A phenylalanine directly after a run of three arginines marked one loop of the target, a single-stranded DNA-binding protein from Synechococcales. The binder was an antibody Fv, numbered here sequentially along each chain. All structures were predicted, and all outcomes were computed from the modelled interface rather than measured.

Target: MTASITLVGRAATPLAAVFYESGSVRVTFAVTINRRRFGGPSEPFFLELWGKPAQRAHDEVQLGALIGVVGDLRMQDGKPWILVDRLEVLCAPCSDAAEVA

Starting design: VH: EVQLVESGGGLVQPGGSLRLSCAASGFDLSLFAIHWVRQAPGKGLEWVAYIWLVFDYTYYADSVKGRFTISADTSKNTAYLQMNSLRAEDTAVYYCARVAELGLILDDGGLGFAYWGQGTLVTVSS VL: DIQMTQSPSSLSASVGDRVTITCRASQSIDDDLAWYQQKPGKAPKLLIYSASSLQSGVPSRFSGSRSGTDFTLTISSLQPEDFATYYCQQDYDDSLTFGQGTKVEIK

Modelled complex:
Amino acid sequence: MTASITLVGRAATPLAAVFYESGSVRVTFAVTINRRRFGGPSEPFFLELWGKPAQRAHDEVQLGALIGVVGDLRMQDGKPWILVDRLEVLCAPCSDAAEVA
Amino acid sequence: EVQLVESGGGLVQPGGSLRLSCAASGFDLSLFAIHWVRQAPGKGLEWVAYIWLVFDYTYYADSVKGRFTISADTSKNTAYLQMNSLRAEDTAVYYCARVAELGLILDDGGLGFAYWGQGTLVTVSS
Amino acid sequence: DIQMTQSPSSLSASVGDRVTITCRASQSIDDDLAWYQQKPGKAPKLLIYSASSLQSGVPSRFSGSRSGTDFTLTISSLQPEDFATYYCQQDYDDSLTFGQGTKVEIK
């Protein structure tokens, strides 16, 4: 069972890409959101991307970039995972994230 | 179909304990914040607590902090409100509630509760 | 906690009237406000979310607006089924709060 989710957050880890013999590309990384609730920045969402979205993420997403994500949220091995349908880079990483507030 | 069903209400003496259940169907309870909201007879709505399992978050209203504990069991898709040291002012209908599936769920407030159970009555009386 | 001061506490109106209910937040809460309708013996029903967005299935005579920390629910032409109690609710913080409610009665 899954739930549709749209979020805006910052890339919190480097992107890990795996290239398969089939020609498929899988990209994984984490994103955090800045929020007032839940004690501020908290546990990351783990993103899984395949194919076109994975290639775009591998090419475009830098650590700390502000991104918009649309996908399906699921619990996998006790952790929140999103199977990403769409990803957009909204802003390149800021030199000082605290100043952007 | 998203549904929430509360159970476990009843009559209890002051100082007693009671556990409420919120059984969820049509969605994975662990992915959404599940809220408890209560309404004393003839009074307004009062938020009580929420749990958001996927983030291991719980928060409580000051009026119940230290006396109530919210938890959930993912294998039963059910949230629980353990109420201890009950007082007369805890007498209310207790609802569980969840936001709608709107496009932007996190860090976007004011979404409101689109899904409510029918409520379960807790009466604390000598 | 963020206080939500709702006014009036009650009002009497006739079918066809324009009705306005106000909630004031004790601090800025952006658009993090919802409006509910509740009839006796029933759970609340969501009307407006994010201060001004109409929930699916809610008649267009309901609208919400914000001016600073003042939030307004408007019913443009009151219908018989609109006699109910209305609540605002903020979730800007983790400690959610409701207004005390406004009862709309037949004049």

The starting design, the first baseline, could not be placed reliably on the target, so its residues had no assignable contacts.

## Round 1

Heavy Y57H in CDR-H2 and light D30T in CDR-L1 shrank an aromatic ring and removed a negative charge. The pair was predicted to be neutral. Placement remained uncertain, and the baseline was kept.

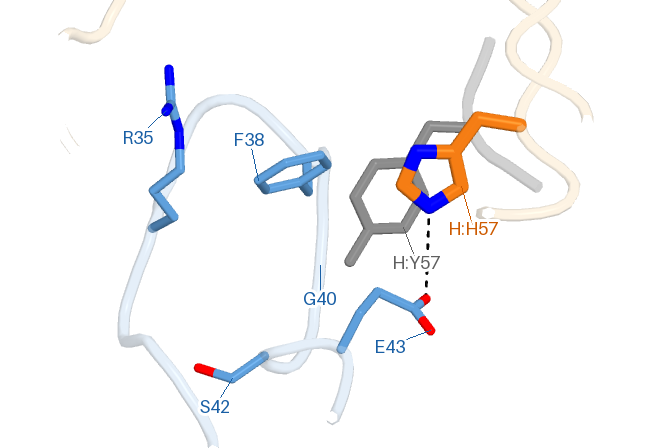
Heavy Y57H with target R35, F38, G40, S42 and E43, showing the old side chain in gray, the new in orange and target residues in blue. In every panel, a dashed line is a polar contact in that particular model; the description keeps to bonds found in a majority of the models.

## Round 2

Heavy L31I moved a side-chain branch closer to the CDR-H1 backbone. Predicted affinity decreased, and the model offered no dependable contacts to explain why.

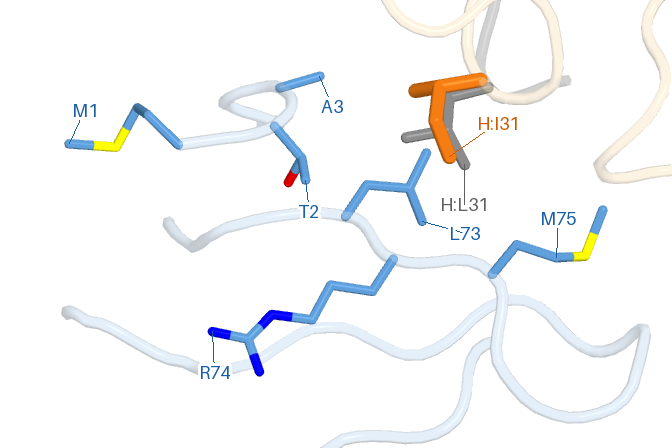
Heavy L31I with target M1, T2, A3 and L73 to M75.

## Round 3

Heavy L31F put an aromatic ring at the same position. It too scored below the baseline, without a settled pose. Both replacements were hydrophobic, so leucine's particular shape may have mattered.

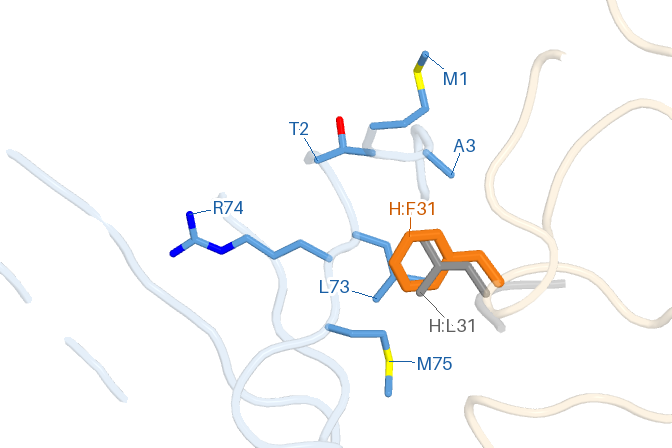
Heavy L31F with target M1, T2, A3 and L73 to M75.

## Round 4

Heavy I105P introduced proline into CDR-H3 and was predicted to be deleterious. The complex stayed ill-defined, though proline's rigidity and missing amide hydrogen could have disfavored a useful loop conformation.

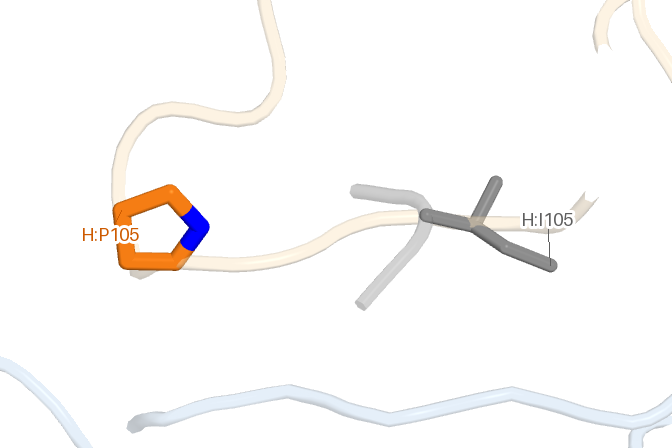
Heavy I105P, with the old binder laid onto the new pose and no target residue near enough to draw.

## Round 5

Heavy D28Y exchanged a small acid in CDR-H1 for a large aromatic residue. The variant was a poorer predicted binder, again with no trustworthy placement.

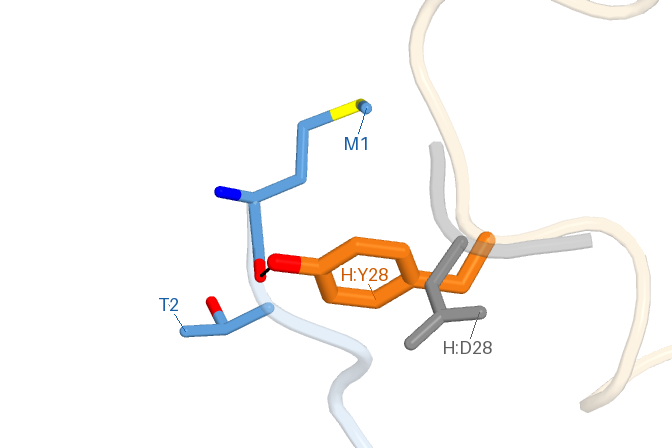
Heavy D28Y with target M1 and T2.

## Round 6

Light Y92E replaced a CDR-L3 ring with a carboxylate. This was expected to reduce affinity. Despite the target's arginine-rich loop, the added charge produced no defined pose.

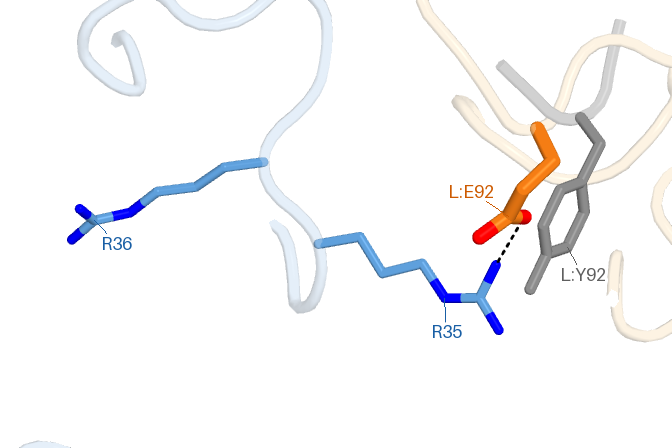
Light Y92E with target R35 and R36.

## Round 7

Heavy S30F added hydrophobic bulk to CDR-H1. It scored below the starting design, which remained the baseline, and the uncertain model gave no reason.

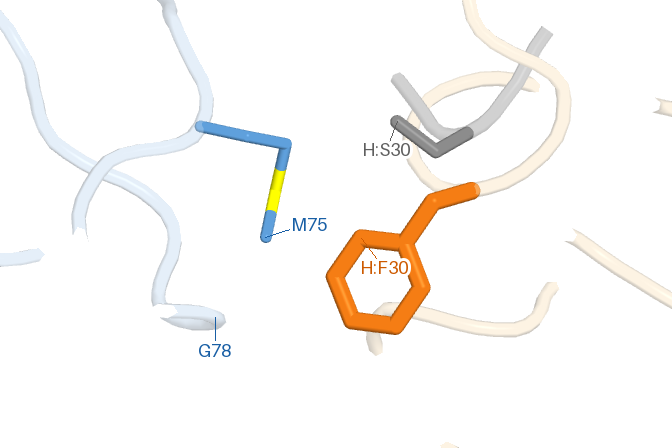
Heavy S30F with target M75 and G78.

## Round 8

Heavy L106F replaced a CDR-H3 leucine, still without assignable contacts, with an aromatic residue. Predicted affinity increased greatly, and the variant became the baseline. The complex now had a defined pose, in which heavy F106 lay against target I33, R35, F38 and F45. The broad ring probably anchored the loop among these hydrophobic side chains and the aliphatic stem of the arginine.

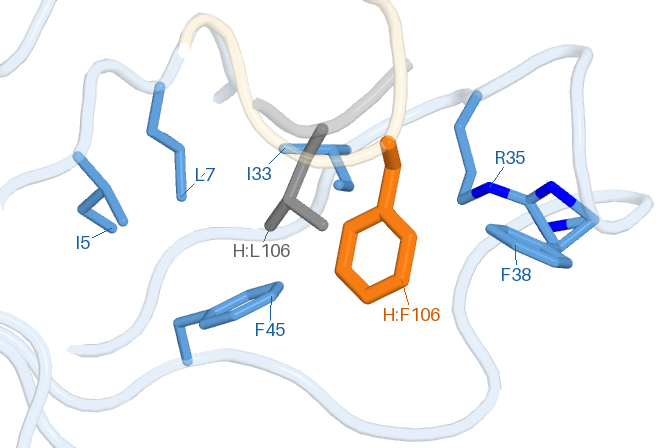
Heavy L106F with target I5, L7, I33, R35, F38 and F45.

## Round 9

Heavy I34M altered a CDR-H1 residue with no persistent target contact. The mutation was predicted to be strongly deleterious, and the defined pose was lost. This position usually faces the domain core, so methionine may have disturbed the support beneath the loops.

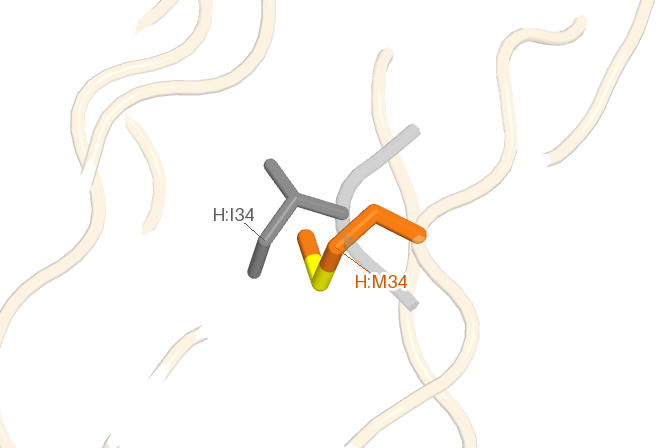
Heavy I34M, with no target residue near enough to draw.

## Round 10

Heavy D28Y was tried on the new baseline, where the aspartate grazed target M1. Predicted affinity decreased sharply, and the binder could no longer be placed reliably. So slight a contact did not readily explain the loss.

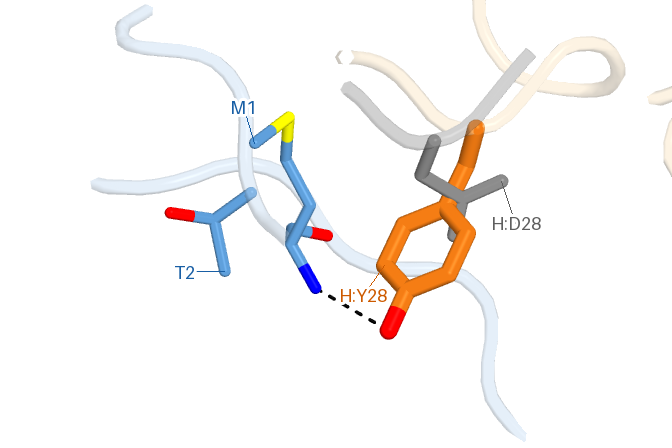
Heavy D28Y with target M1 and T2.

## Round 11

Light S95P changed a CDR-L3 serine that made no lasting contact with the target. It scored far below the baseline. The proline made none either, but the heavy-chain contacts rearranged. Heavy S30, Y50 and F55 lost target M75, F38 and P80, respectively, while heavy W52 gained target R35 and heavy F55 gained target I33 and R35. A stiffer CDR-L3 may have acted indirectly on the neighboring loops.

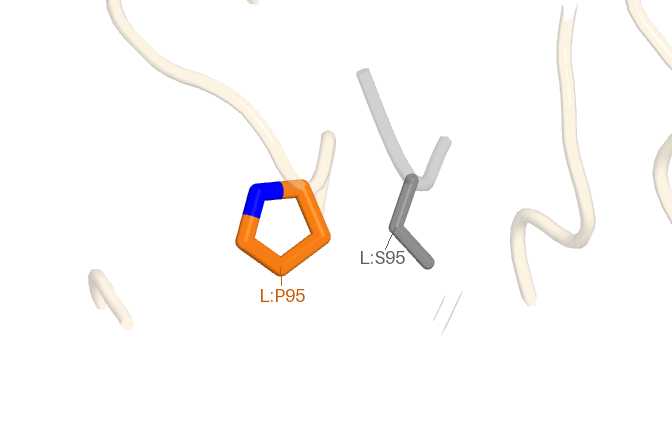
Light S95P, with no target residue near enough to draw.

## Round 12

Light D32A/S95P combined the same proline with removal of a CDR-L1 aspartate that formed a salt bridge to target R36. The pair was predicted to be beneficial and was carried forward.

Neither new residue contacted the target steadily, and the pose shifted. The three contacts lost in round 11 were lost again, but heavy V54 now met target F45, and heavy F55 met target I33 and F38. Since S95P alone had scored poorly, D32A made the difference in the proline background, although it was never tested by itself. Giving up the salt bridge may have let CDR-H2 settle onto the hydrophobic patch.

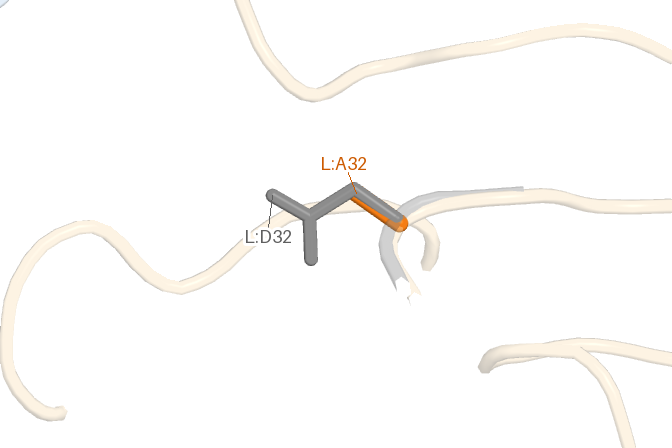
Light D32A, with the old binder laid onto the new pose and no target residue near enough to draw.

## Round 13

Heavy Y57W replaced a tyrosine that hydrogen-bonded to the backbone of target R37 and rested against target F38. The result was a much poorer predicted binder, with no reliable pose. Tryptophan lacks the hydroxyl and may have been too bulky here. Histidine had been tested only alongside another mutation, before any pose was defined, and offered little comparison.

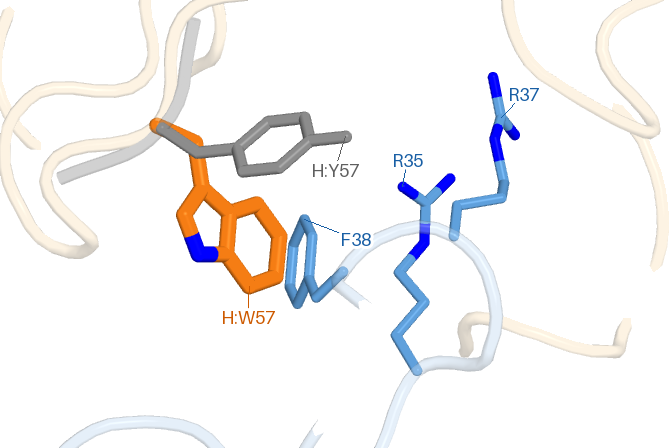
Heavy Y57W, laid onto the earlier design's pose, with target R35, R37 and F38.

## Round 14

Heavy I105L was combined with light D91E. The isoleucine had lain against target T6 and V8, while the aspartate had made a backbone hydrogen bond and a salt bridge with target R37. Together, these conservative mutations were expected to reduce affinity substantially.

Heavy L105 retained target V8 and formed a backbone hydrogen bond with target T6, and heavy W52 gained target R35. However, light E91 kept only the hydrogen bond, heavy F106 lost target V8, and heavy D107 lost its packing and salt bridge with target R36. Losing both salt bridges plausibly outweighed the gains, but neither mutation could be blamed individually.

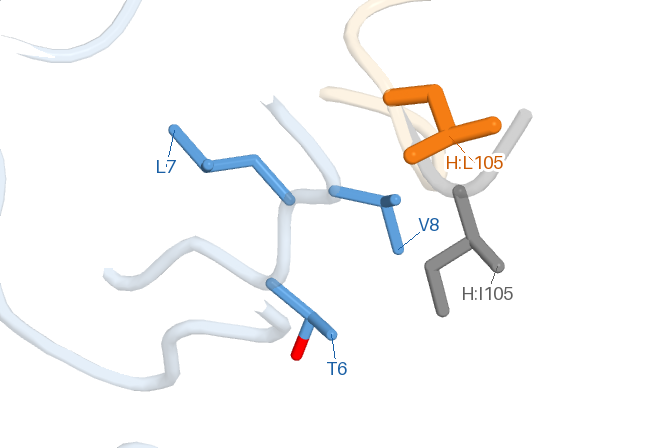
Heavy I105L with target T6, L7 and V8.

## Round 15

Heavy D28T replaced the aspartate, now in marginal contact with target M1 and M75, with a small neutral residue. It scored far below the baseline, and placement became uncertain. With tyrosine and threonine both disfavored, bulk alone was an unlikely cause. The carboxylate may have shaped CDR-H1 or complemented nearby positive charge.

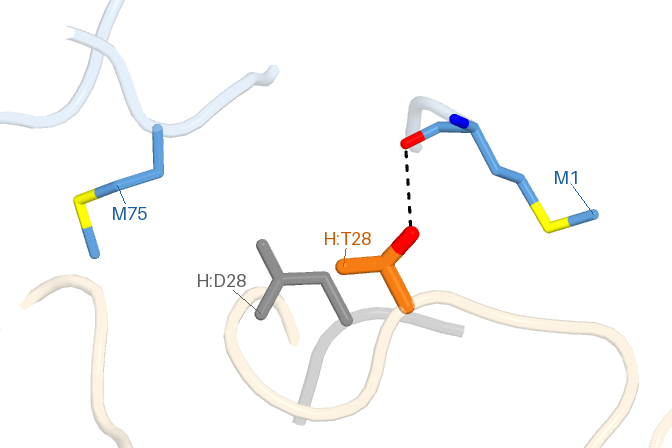
Heavy D28T with target M1 and M75.

## Round 16

Heavy F27M in CDR-H1 was paired with light D94I in CDR-L3. The phenylalanine had only brushed target M1, whereas the aspartate had formed a salt bridge with target R37. Predicted affinity decreased steeply, and no dependable pose remained. Either the missing charge pair or weaker internal packing of CDR-H1 could have been responsible.

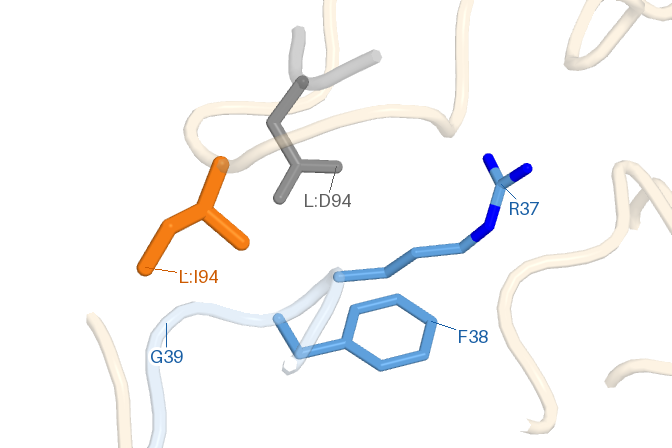
Light D94I with target R37, F38 and G39.

## Round 17

Heavy G103V added a side chain to a CDR-H3 glycine that lightly contacted target T6. It was expected to enhance affinity and was retained. The valine's own contact stayed slight, but neighboring heavy L102 gained a backbone-to-backbone hydrogen bond with target T6. Valine favors extended conformations and probably helped align the loop with the target strand.

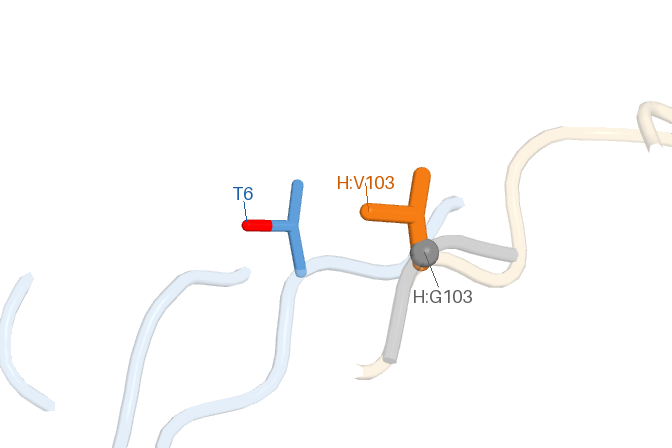
Heavy G103V with target T6.

## The final design and the target's preferences

The best design carried heavy G103V/L106F and light D32A/S95P. It scored far above the starting design and had a confidently predicted interface.

Final design: VH: EVQLVESGGGLVQPGGSLRLSCAASGFDLSLFAIHWVRQAPGKGLEWVAYIWLVFDYTYYADSVKGRFTISADTSKNTAYLQMNSLRAEDTAVYYCARVAELVLIFDDGGLGFAYWGQGTLVTVSS VL: DIQMTQSPSSLSASVGDRVTITCRASQSIDDALAWYQQKPGKAPKLLIYSASSLQSGVPSRFSGSRSGTDFTLTISSLQPEDFATYYCQQDYDDPLTFGQGTKVEIK

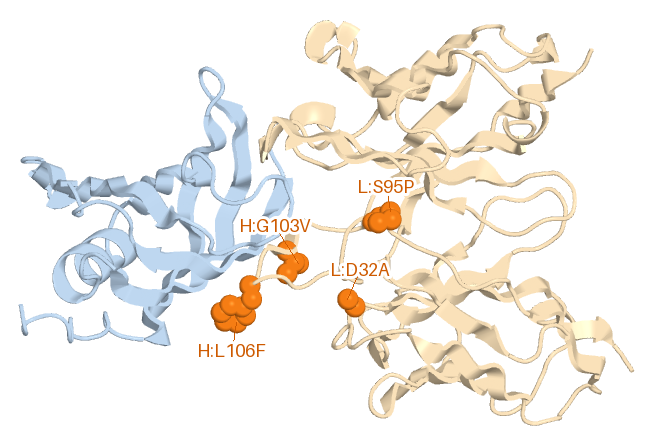
The final complex, with the target in pale blue, the binder in pale orange and side chains that differ from the start as orange spheres.

The predictions favored an extended, hydrophobic CDR-H3 alongside the target strand from I5 to V8. Heavy L102 and L104 supplied backbone hydrogen bonds, supported by valine at heavy 103. Heavy L104 also covered target L7, I33 and F45, while heavy I105 and F106 met target V8, the phenylalanine having left the patch it first occupied.

Around target F38, the models favored the aromatic rings of heavy Y50, W52, F55 and Y57, with heavy V54 and F55 reaching target F45. Leucine was preferred at heavy 31, which finally lay against target T2, A3 and L73 to M75. The arginine loop was matched by short acids, heavy D107 at target R36 and light D91 and D94 at target R37, with light Y92 also against target R36. Not every salt bridge was needed, since light D32 was given up in a pair predicted to be beneficial.

The predictions argued against replacing heavy D28 or I34, proline at heavy 105, tryptophan at heavy 57, and light S95P without D32A. They also disfavored both paired mutations that disturbed the acids facing target R37.